# Minibinder substitutions against a Halodesulfurarchaeum DUF4242 protein

The starting design is a 93-residue minibinder that rests a four-stranded sheet against its target, a DUF4242 domain-containing protein from Halodesulfurarchaeum.

Target sequence: MVLATQHVPGELLMARIITMRYSETGRLPDATQEQLEELQANVVETVSNYDDVEFKGTFANDEGMGICEWEAPDVATVEQIYEESGAAEMAPSDEIIEVQQVLPLE

Starting binder: SKVKFYQLTVSKERLLEILRRIAELDPDAADDVEEFIEEIEQEDGPFTLYIVVRPNEETGRLTVMLFVRDEDGTIREMTFELENEEDIERLLS

Structure prediction before any mutation:
């Protein structure tokens, strides 16, 4: 059982944060698969130092456009992780935004 | 207001309906919509949609980015414009 993924209503101080990659600057770099995997590993390692952050993954097309999905206290925390991991220099993004939750549509 | 973000999981049929509405609401995107539909027809879903809405300060309209993720994690993207926030409700209703 993965207890760390269970949500307790009304007591979590985490938000859903999205990193966006859609421009020439912000798309994932044209790097080898090994380089991209190393970059993600650095992010994951950095995240292990935080109790209130979950990195859910990077989802991108073959042109490097897409999103990175997070649960974190705020945008600034995600920005700090990108800086600490080296990702801010190696794979700068276009925007990092907090999700404004809307009720699910069917 | 500022940037708005929507995330939802939809069936193939629902996604195709949303795509057709995009073409109705923004005819300039119609060719992009047709290509998008052709790709979605090859898959079964469900799909996760990420929709980012931001004001276009020059025109007063809304610039909308749509990312569609399938179960394999493949992302498809398109951009279009809407007149106002009421159009978002029509798009997602």
């Amino acid at each position: 059982m993965v207890l760390a993924t269970q949500h307790v209503p009304g007591e979590l101080l985490m938000a859903r944060i999205i990193t966006m990659r859609y421009s020439e600057t912000g798309r994932l770099p044209d790097a080898t698969q090994e380089q991209l995997e190393e970059l993600q590993a650095n992010v994951v390692e950095t995240v292990s130092n935080y109790d209130d952050v979950e990195f859910k993954g990077t989802f991108a097309n073959d042109e490097g456009m897409g999103i990175c999905e997070w649960e974190a206290p705020d945008v600034a925390t995600v920005e700090q992780i990108y800086e600490e991991s080296g990702a801010a220099e190696m794979a700068p993004s276009d925007e990092i935004i907090e999700v404004q939750q809307v009720l699910p549509l069917e | 207001s500022k940037v708005k973000f929507y995330q939802l999981t939809v069936s193939k049929e629902r996604l195709l309906e949303i795509l057709r509405r995009i073409a109705e609401l923004d005819p300039d995107a119609a060719d992009d919509v047709e290509e998008f539909i052709e790709e979605i027809e090859q898959e079964d879903g469900p799909f996760t949609l990420y929709i980012v809405v931001r004001p276009n300060e020059e025109t007063g309209r809304l610039t909308v980015m749509l990312f569609v993720r399938d179960e394999d994690g493949t992302i498809r993207e398109m951009t279009f414009e809407l007149e106002n926030e009421e159009d978002i409700e029509r798009l997602l209703s």

Binder F5 lies against target I18, I97 and V99, while binder Y50, V52 and F67 cover target M20, G66 and I67. Binder I75 meets target F59 and A60. Polar links join binder Q7 to target R16, binder R54 to target Y22 and E95, and binder Y50 and R69 to target E69.

All structures and changes in binding described here are computed, not measured. Substitutions are always in the binder, and each mutant is compared with the working design, the best one so far.

## 1. E77M

E77, on strand 4, only grazes target M65. With E77M, the binder is predicted to bind the target more avidly, and the mutant becomes the working design. Methionine makes no steady contact, so the cause is uncertain. Removing a charge beside a nonpolar patch may help.

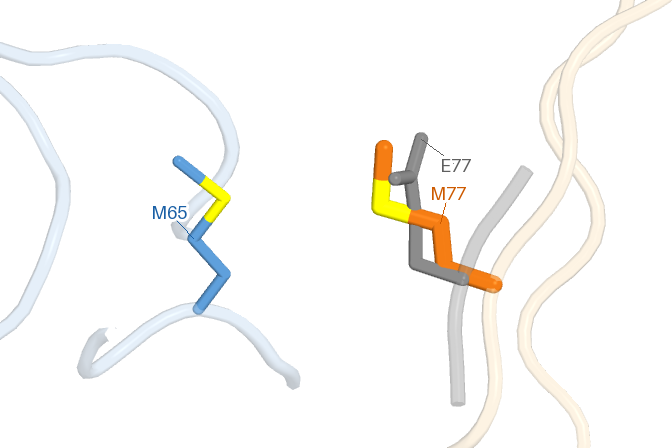
E77M near target M65, with the old side chain gray, the new one orange and target residues blue. Dashes in these pictures mark polar contacts in a single prediction; only those that persist from model to model count as bonds in the text.

## 2. R54W and F67V

R54, on strand 2, forms a salt bridge with target E95, and F67, on strand 3, rests on target G66 and I67. For this mutant, predicted affinity falls relative to the working design. No reliable pose emerges. Valine may be too small to replace the ring, but the two effects cannot be separated.

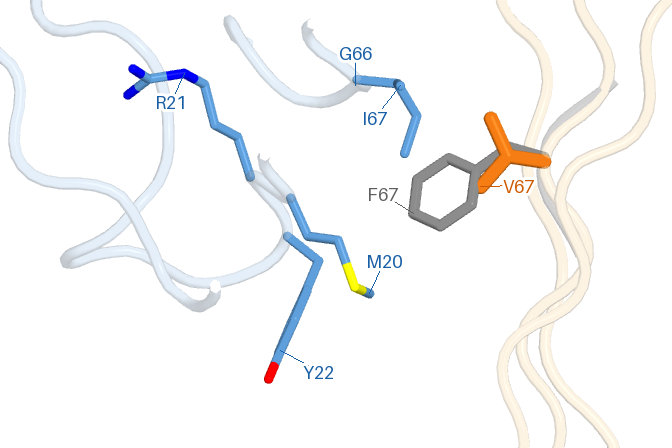
F67V laid onto the earlier pose, with target M20, Y22, G66 and I67.

## 3. F67R and R69H

F67 covers target G66 and I67, while R69, on the same strand, leans on target F59 and pairs with target E69. With both substitutions, the modelled complex seems far more loosely bound. Its pose is uncertain. Putting a charge on a nonpolar patch and giving up a salt bridge could each contribute.

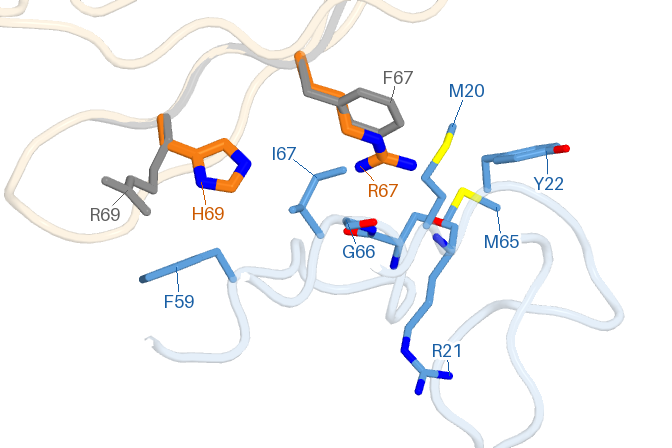
F67R and R69H laid onto the earlier pose, with target residues including F59, G66 and I67.

## 4. K4R and R54L

K4, on strand 1, has no steady target contact, and R54 pairs with target E95. Think of the pair as neutral for predicted binding; it is not kept. The pose shifts, L54 settles on target Y22, and binder Q7 loses its hydrogen bond to target R16. The new nonpolar contact may offset the lost polar ones.

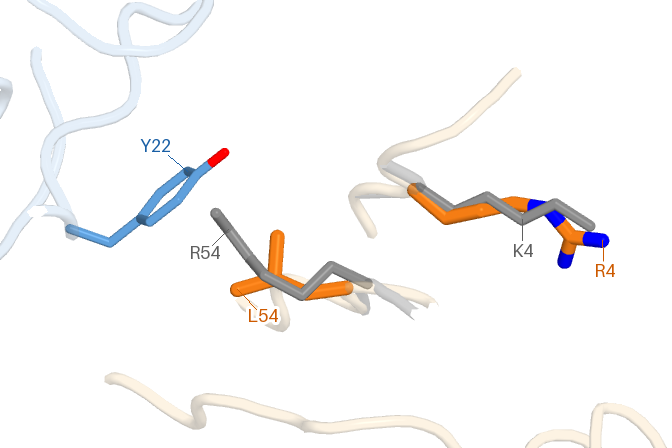
R54L and K4R with target Y22, the old binder laid onto the new pose.

## 5. T79V

T79, on strand 4, makes no steady contact with the target. The predicted affinity of T79V comes out behind that of the working design. Valine swaps a hydroxyl for a methyl group, and the binder no longer finds a dependable pose. The contacts do not explain why.

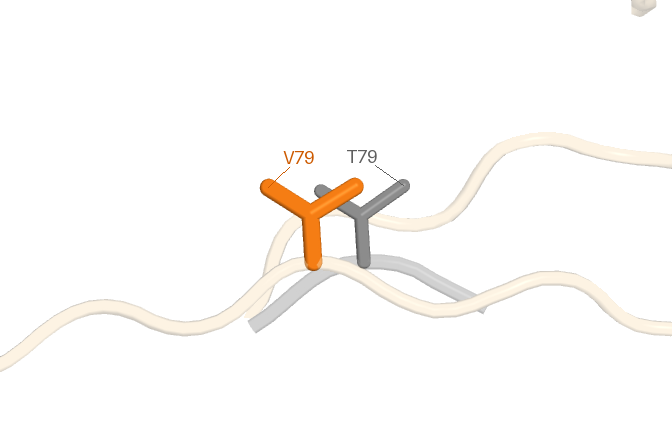
T79V, with no target residue close enough to draw.

## 6. L92V

L92 sits in helix 3 with no lasting target contact. L92V essentially leaves predicted binding as it was and is not carried forward. Valine makes no steady contact either, which probably explains the tolerance.

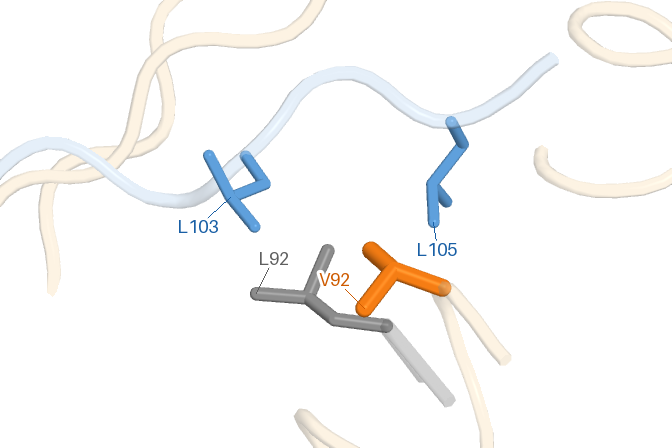
L92V with target L103 and L105.

## 7. I75M

I75, on strand 4, lies against target F59 and A60. With I75M, the binder is expected to bind just as before, so the working design is unchanged. The longer, flexible methionine keeps both contacts and also reaches target I67, apparently to little effect.

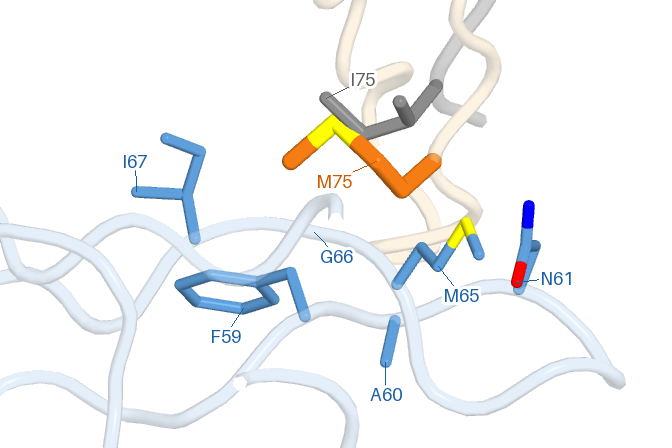
I75M with target residues including F59, A60 and I67.

## 8. T9I and R54V

T9, on strand 1, has no steady contact, and R54 bridges to target E95. For this mutant, predicted affinity rises sharply, and it becomes the working design.

The pose shifts. V54 and binder V3 meet target Y22, binder F5 reaches target M20, and Q7 trades target R16 for V99. Binder M65 leaves target Y22, and R69 leaves target F59. I9 has no steady contact. A compact nonpolar residue at 54 may suit this seating, but leucine also reached Y22 without a net gain, and neither substitution is tested alone.

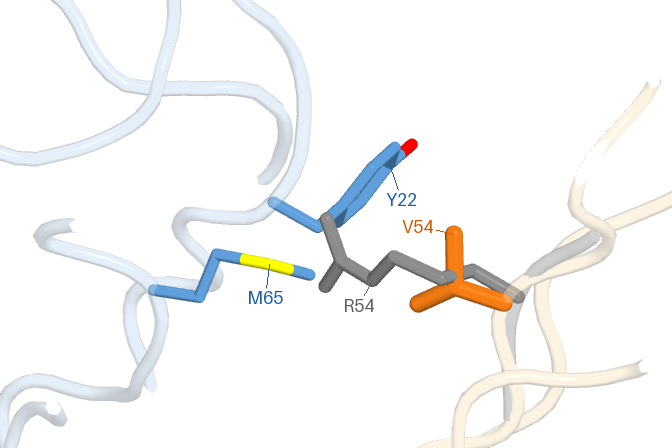
R54V with target Y22 and M65, the old binder laid onto the new pose.

## 9. I75Y

In the new pose, I75 touches target F59. With I75Y, the modelled complex seems more loosely bound. Tyrosine keeps that contact and also presses on and hydrogen-bonds to target E69. Its rigid ring may crowd a glutamate already engaged by the binder, so an extra hydrogen bond need not help.

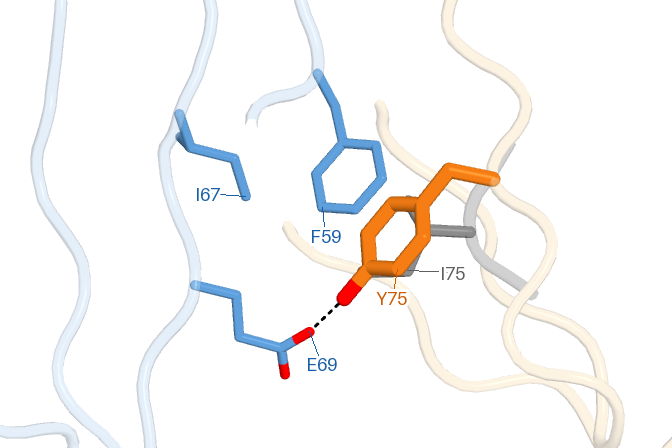
I75Y with target F59, I67 and E69.

## 10. T79V

T79 now hydrogen-bonds to target N61. Think of T79V as a downgrade to predicted binding. Valine has no hydroxyl and merely brushes N61. The lost bond probably contributes, although the same substitution also set back mutant 5, where there was no such bond to lose.

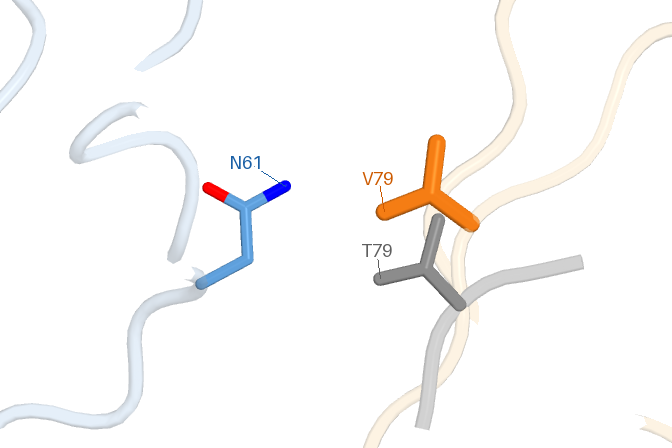
T79V with target N61.

## 11. F67L

F67 spans target F59, G66 and I67. The predicted affinity of F67L comes out far behind that of the working design. Leucine keeps F59 and I67 but loses G66, and binder Q7 comes off target V99. New contacts from binder M77 to target G66 and binder R14 to target E106 do not compensate. Glycine leaves a flat surface that a broad ring probably covers better than a branched chain.

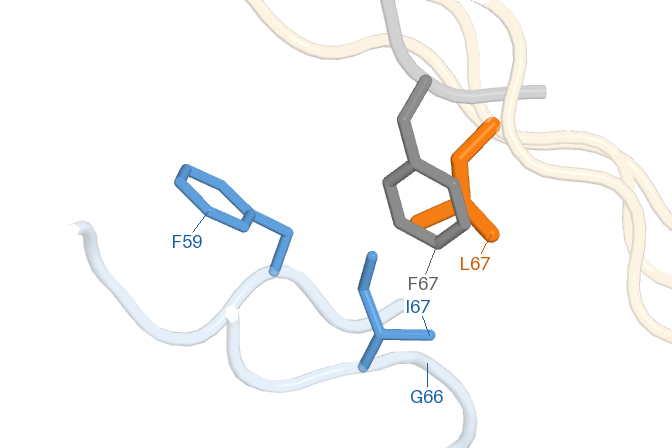
F67L with target F59, G66 and I67.

## 12. R76D and T79V

R76, on strand 4, has no steady contact, while T79 bonds to target N61. Together, the substitutions greatly reduce predicted binding. Neither new residue holds the target, and the pose shifts. Binder V3 and V54 leave target Y22, and Y50 stops pressing on target E69, while binder Y6 gains target V102 and binder M65 regains Y22.

The drop exceeds that of T79V alone, suggesting that R76D adds harm, perhaps by making the binder more negative against an acidic target.

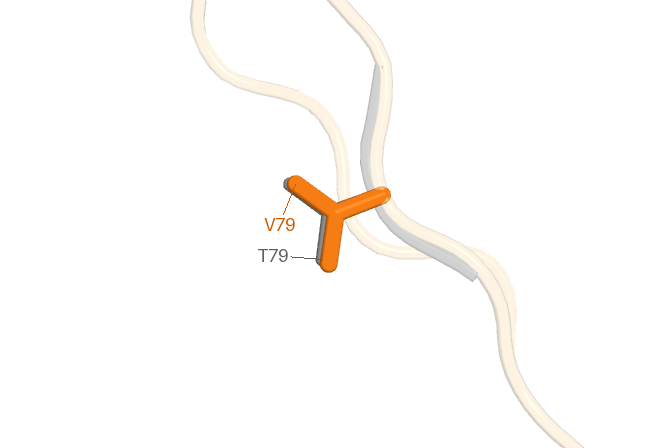
T79V with the old binder laid onto the new pose and no target residue close enough to draw.

## 13. Q7P and T79V

Q7, on strand 1, touches target V99, and T79 bonds to target N61. With both substitutions, the binder is predicted to bind more avidly, and both enter the working design. P7 contacts target V99 and V102, while V79 only skims N61. Since T79V alone was unfavorable on the same design, Q7P is the likely source of the gain. Its nonpolar ring suits the two valines and may steady the backbone beside the target's C-terminal tail.

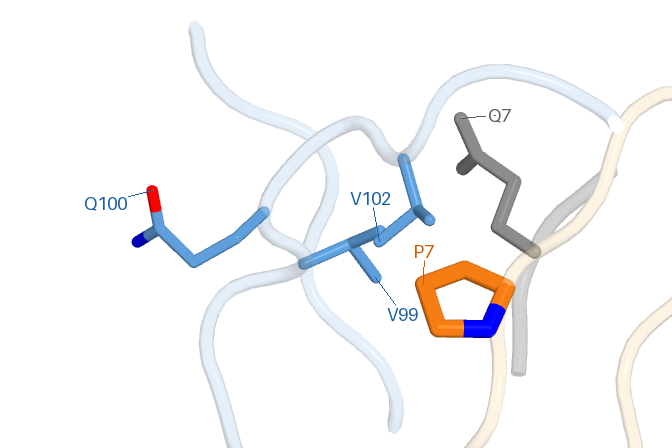
Q7P with target V99, Q100 and V102.

## 14. E17Q and I75M

E17, in helix 1, has no steady contact, and I75 rests on target F59. For this mutant, predicted affinity rises, and it becomes the working design. M75 keeps F59 and Q17 makes no steady contact, but binder R14 now lies against target E106 and hydrogen-bonds to its backbone. Removing a nearby negative charge may free R14 to do so. I75M was neutral in the earlier pose, but neither substitution is isolated here.

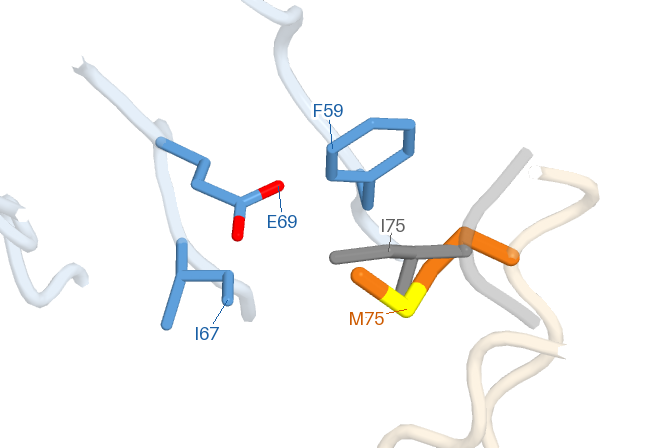
I75M with target F59, I67 and E69.

## 15. F5M and F67L

F5, on strand 1, covers target I18, I97 and V99, and F67 covers target F59, G66 and I67. With both replaced, the modelled complex seems much more loosely bound. M5 loses V99, and L67 retains only I67. Binder R14 loses its bond to target E106, though binder M77 gains target M65. Reduced nonpolar coverage is the likely cause, but F67L was already very costly alone, so the share of F5M is unknown.

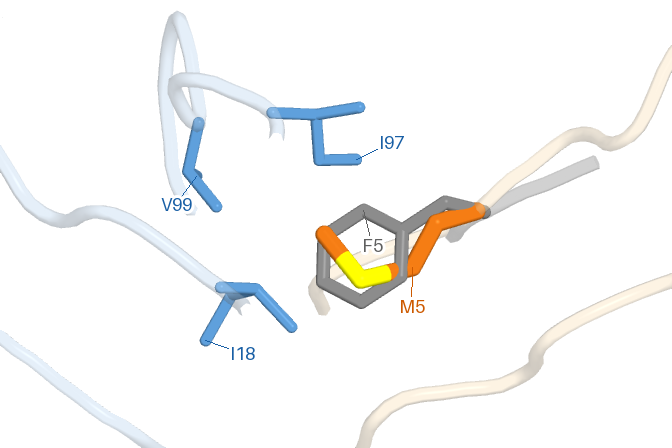
F5M with target I18, I97 and V99.

## 16. Y50W

Y50, on strand 2, hydrogen-bonds to target R16 and E69 and lies against target I18, I67 and E69. Think of Y50W as a major downgrade to predicted binding. Tryptophan touches all four residues but makes neither hydrogen bond. Binder P7 also loses target V99, and P7 and I9 lose their backbone bonds to target L103, while binder S1 gains a bond to target E95. The larger ring, lacking the hydroxyl, probably disturbs the neighboring strand.

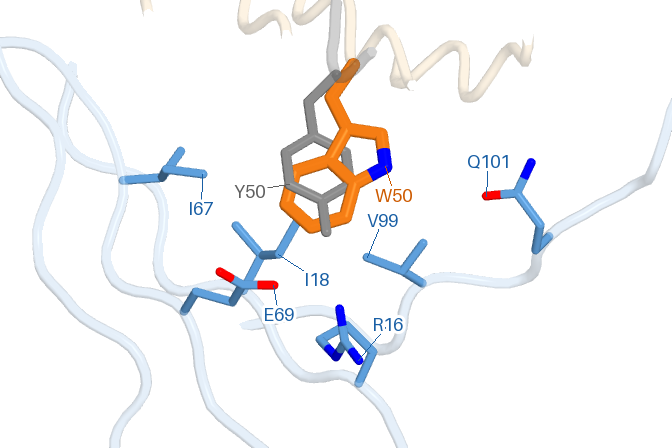
Y50W with target residues including R16, I18, I67 and E69.

## 17. F36Y and M75V

F36, in helix 2, has no steady contact, and M75 touches target F59. The predicted affinity of this mutant comes out behind that of the working design. Y36 makes no steady contact and V75 still reaches F59, but binder R14 loses its bond to target E106. The shorter valine may fill its space less well, though this pair alone cannot assign the loss.

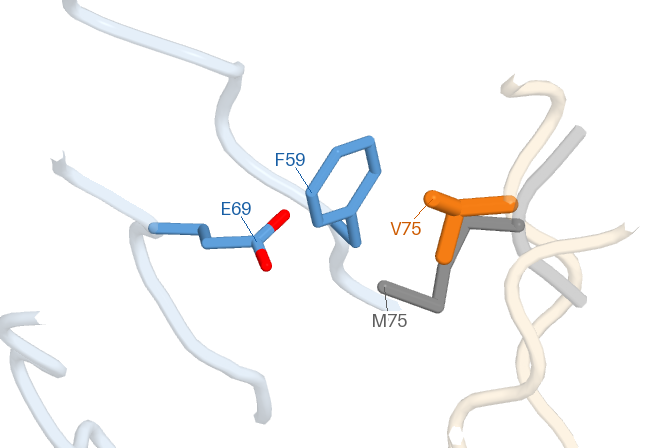
M75V with target F59 and E69.

## 18. M75V and R76D

M75 rests on target F59, and its neighbor R76 has no steady contact. The two substitutions reduce predicted binding. Neither V75 nor D76 holds the target, although binder M65 picks up target Y22. Both the shorter reach and the charge reversal may contribute.

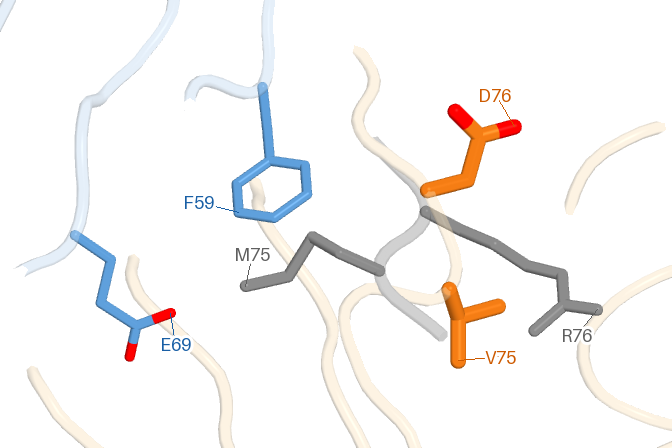
M75V and R76D with target F59 and E69.

## 19. F36Y

F36 has no lasting contact with the target. With F36Y alone, the binder is expected to bind about as before, and the substitution is not kept. Tyrosine makes no steady contact either. This points to M75V as the likely cause of the loss in mutant 17.

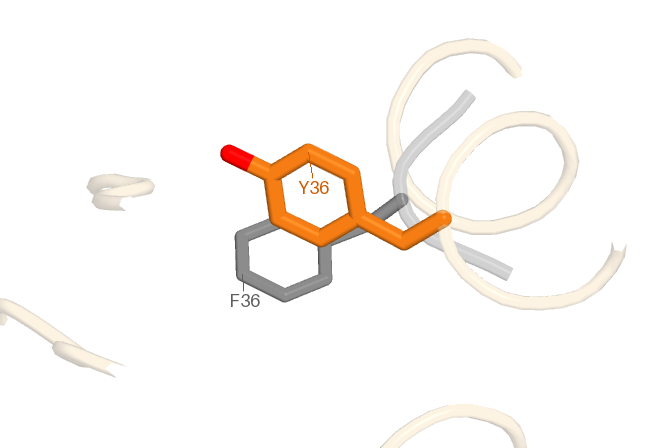
F36Y, with no target residue close enough to draw.

## The resulting design

The best design overall is mutant 14, carrying Q7P, T9I, E17Q, R54V, I75M, E77M and T79V. It is predicted to bind far better than the start, with a confidently modelled interface.

Final binder: SKVKFYPLIVSKERLLQILRRIAELDPDAADDVEEFIEEIEQEDGPFTLYIVVVPNEETGRLTVMLFVRDEDGTMRMMVFELENEEDIERLLS

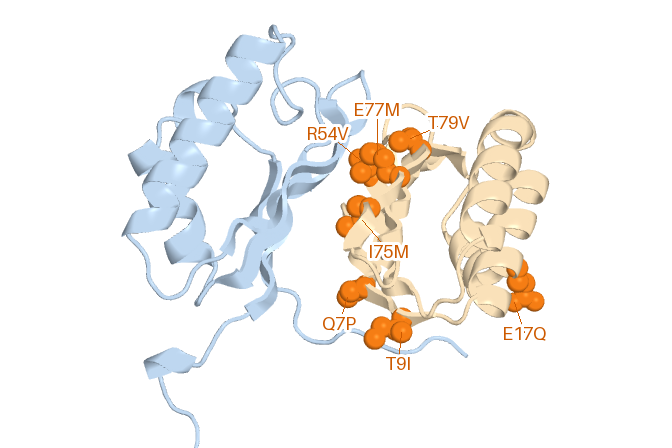
The whole final complex, with the target pale blue, the binder pale orange and side chains that differ from the start as orange spheres.

## What the target wants

The predictions favor an aromatic center: binder F67 over target F59, G66 and I67, F5 over target I18, I97 and V99, and Y50 bonding to target R16 and E69. Binder R69 adds a salt bridge to that glutamate.

Around this center, they favor nonpolar side chains: V3 and V54 at target Y22, M75 at target F59, and M77 at target A60 and N61. Along the target's tail, binder P7 and I9 touch V102 and form backbone bonds to L103, with I9 also bonding to L105. Binder V10 and R14 extend the contact to target L105 and E106.

The predictions argue against replacing the ring at binder position 67, against tryptophan at 50 and tyrosine at 75, and less directly against valine at 75 and aspartate at 76. V79 remains in the final design, but on its own it is predicted to weaken binding, so threonine may be the better choice there.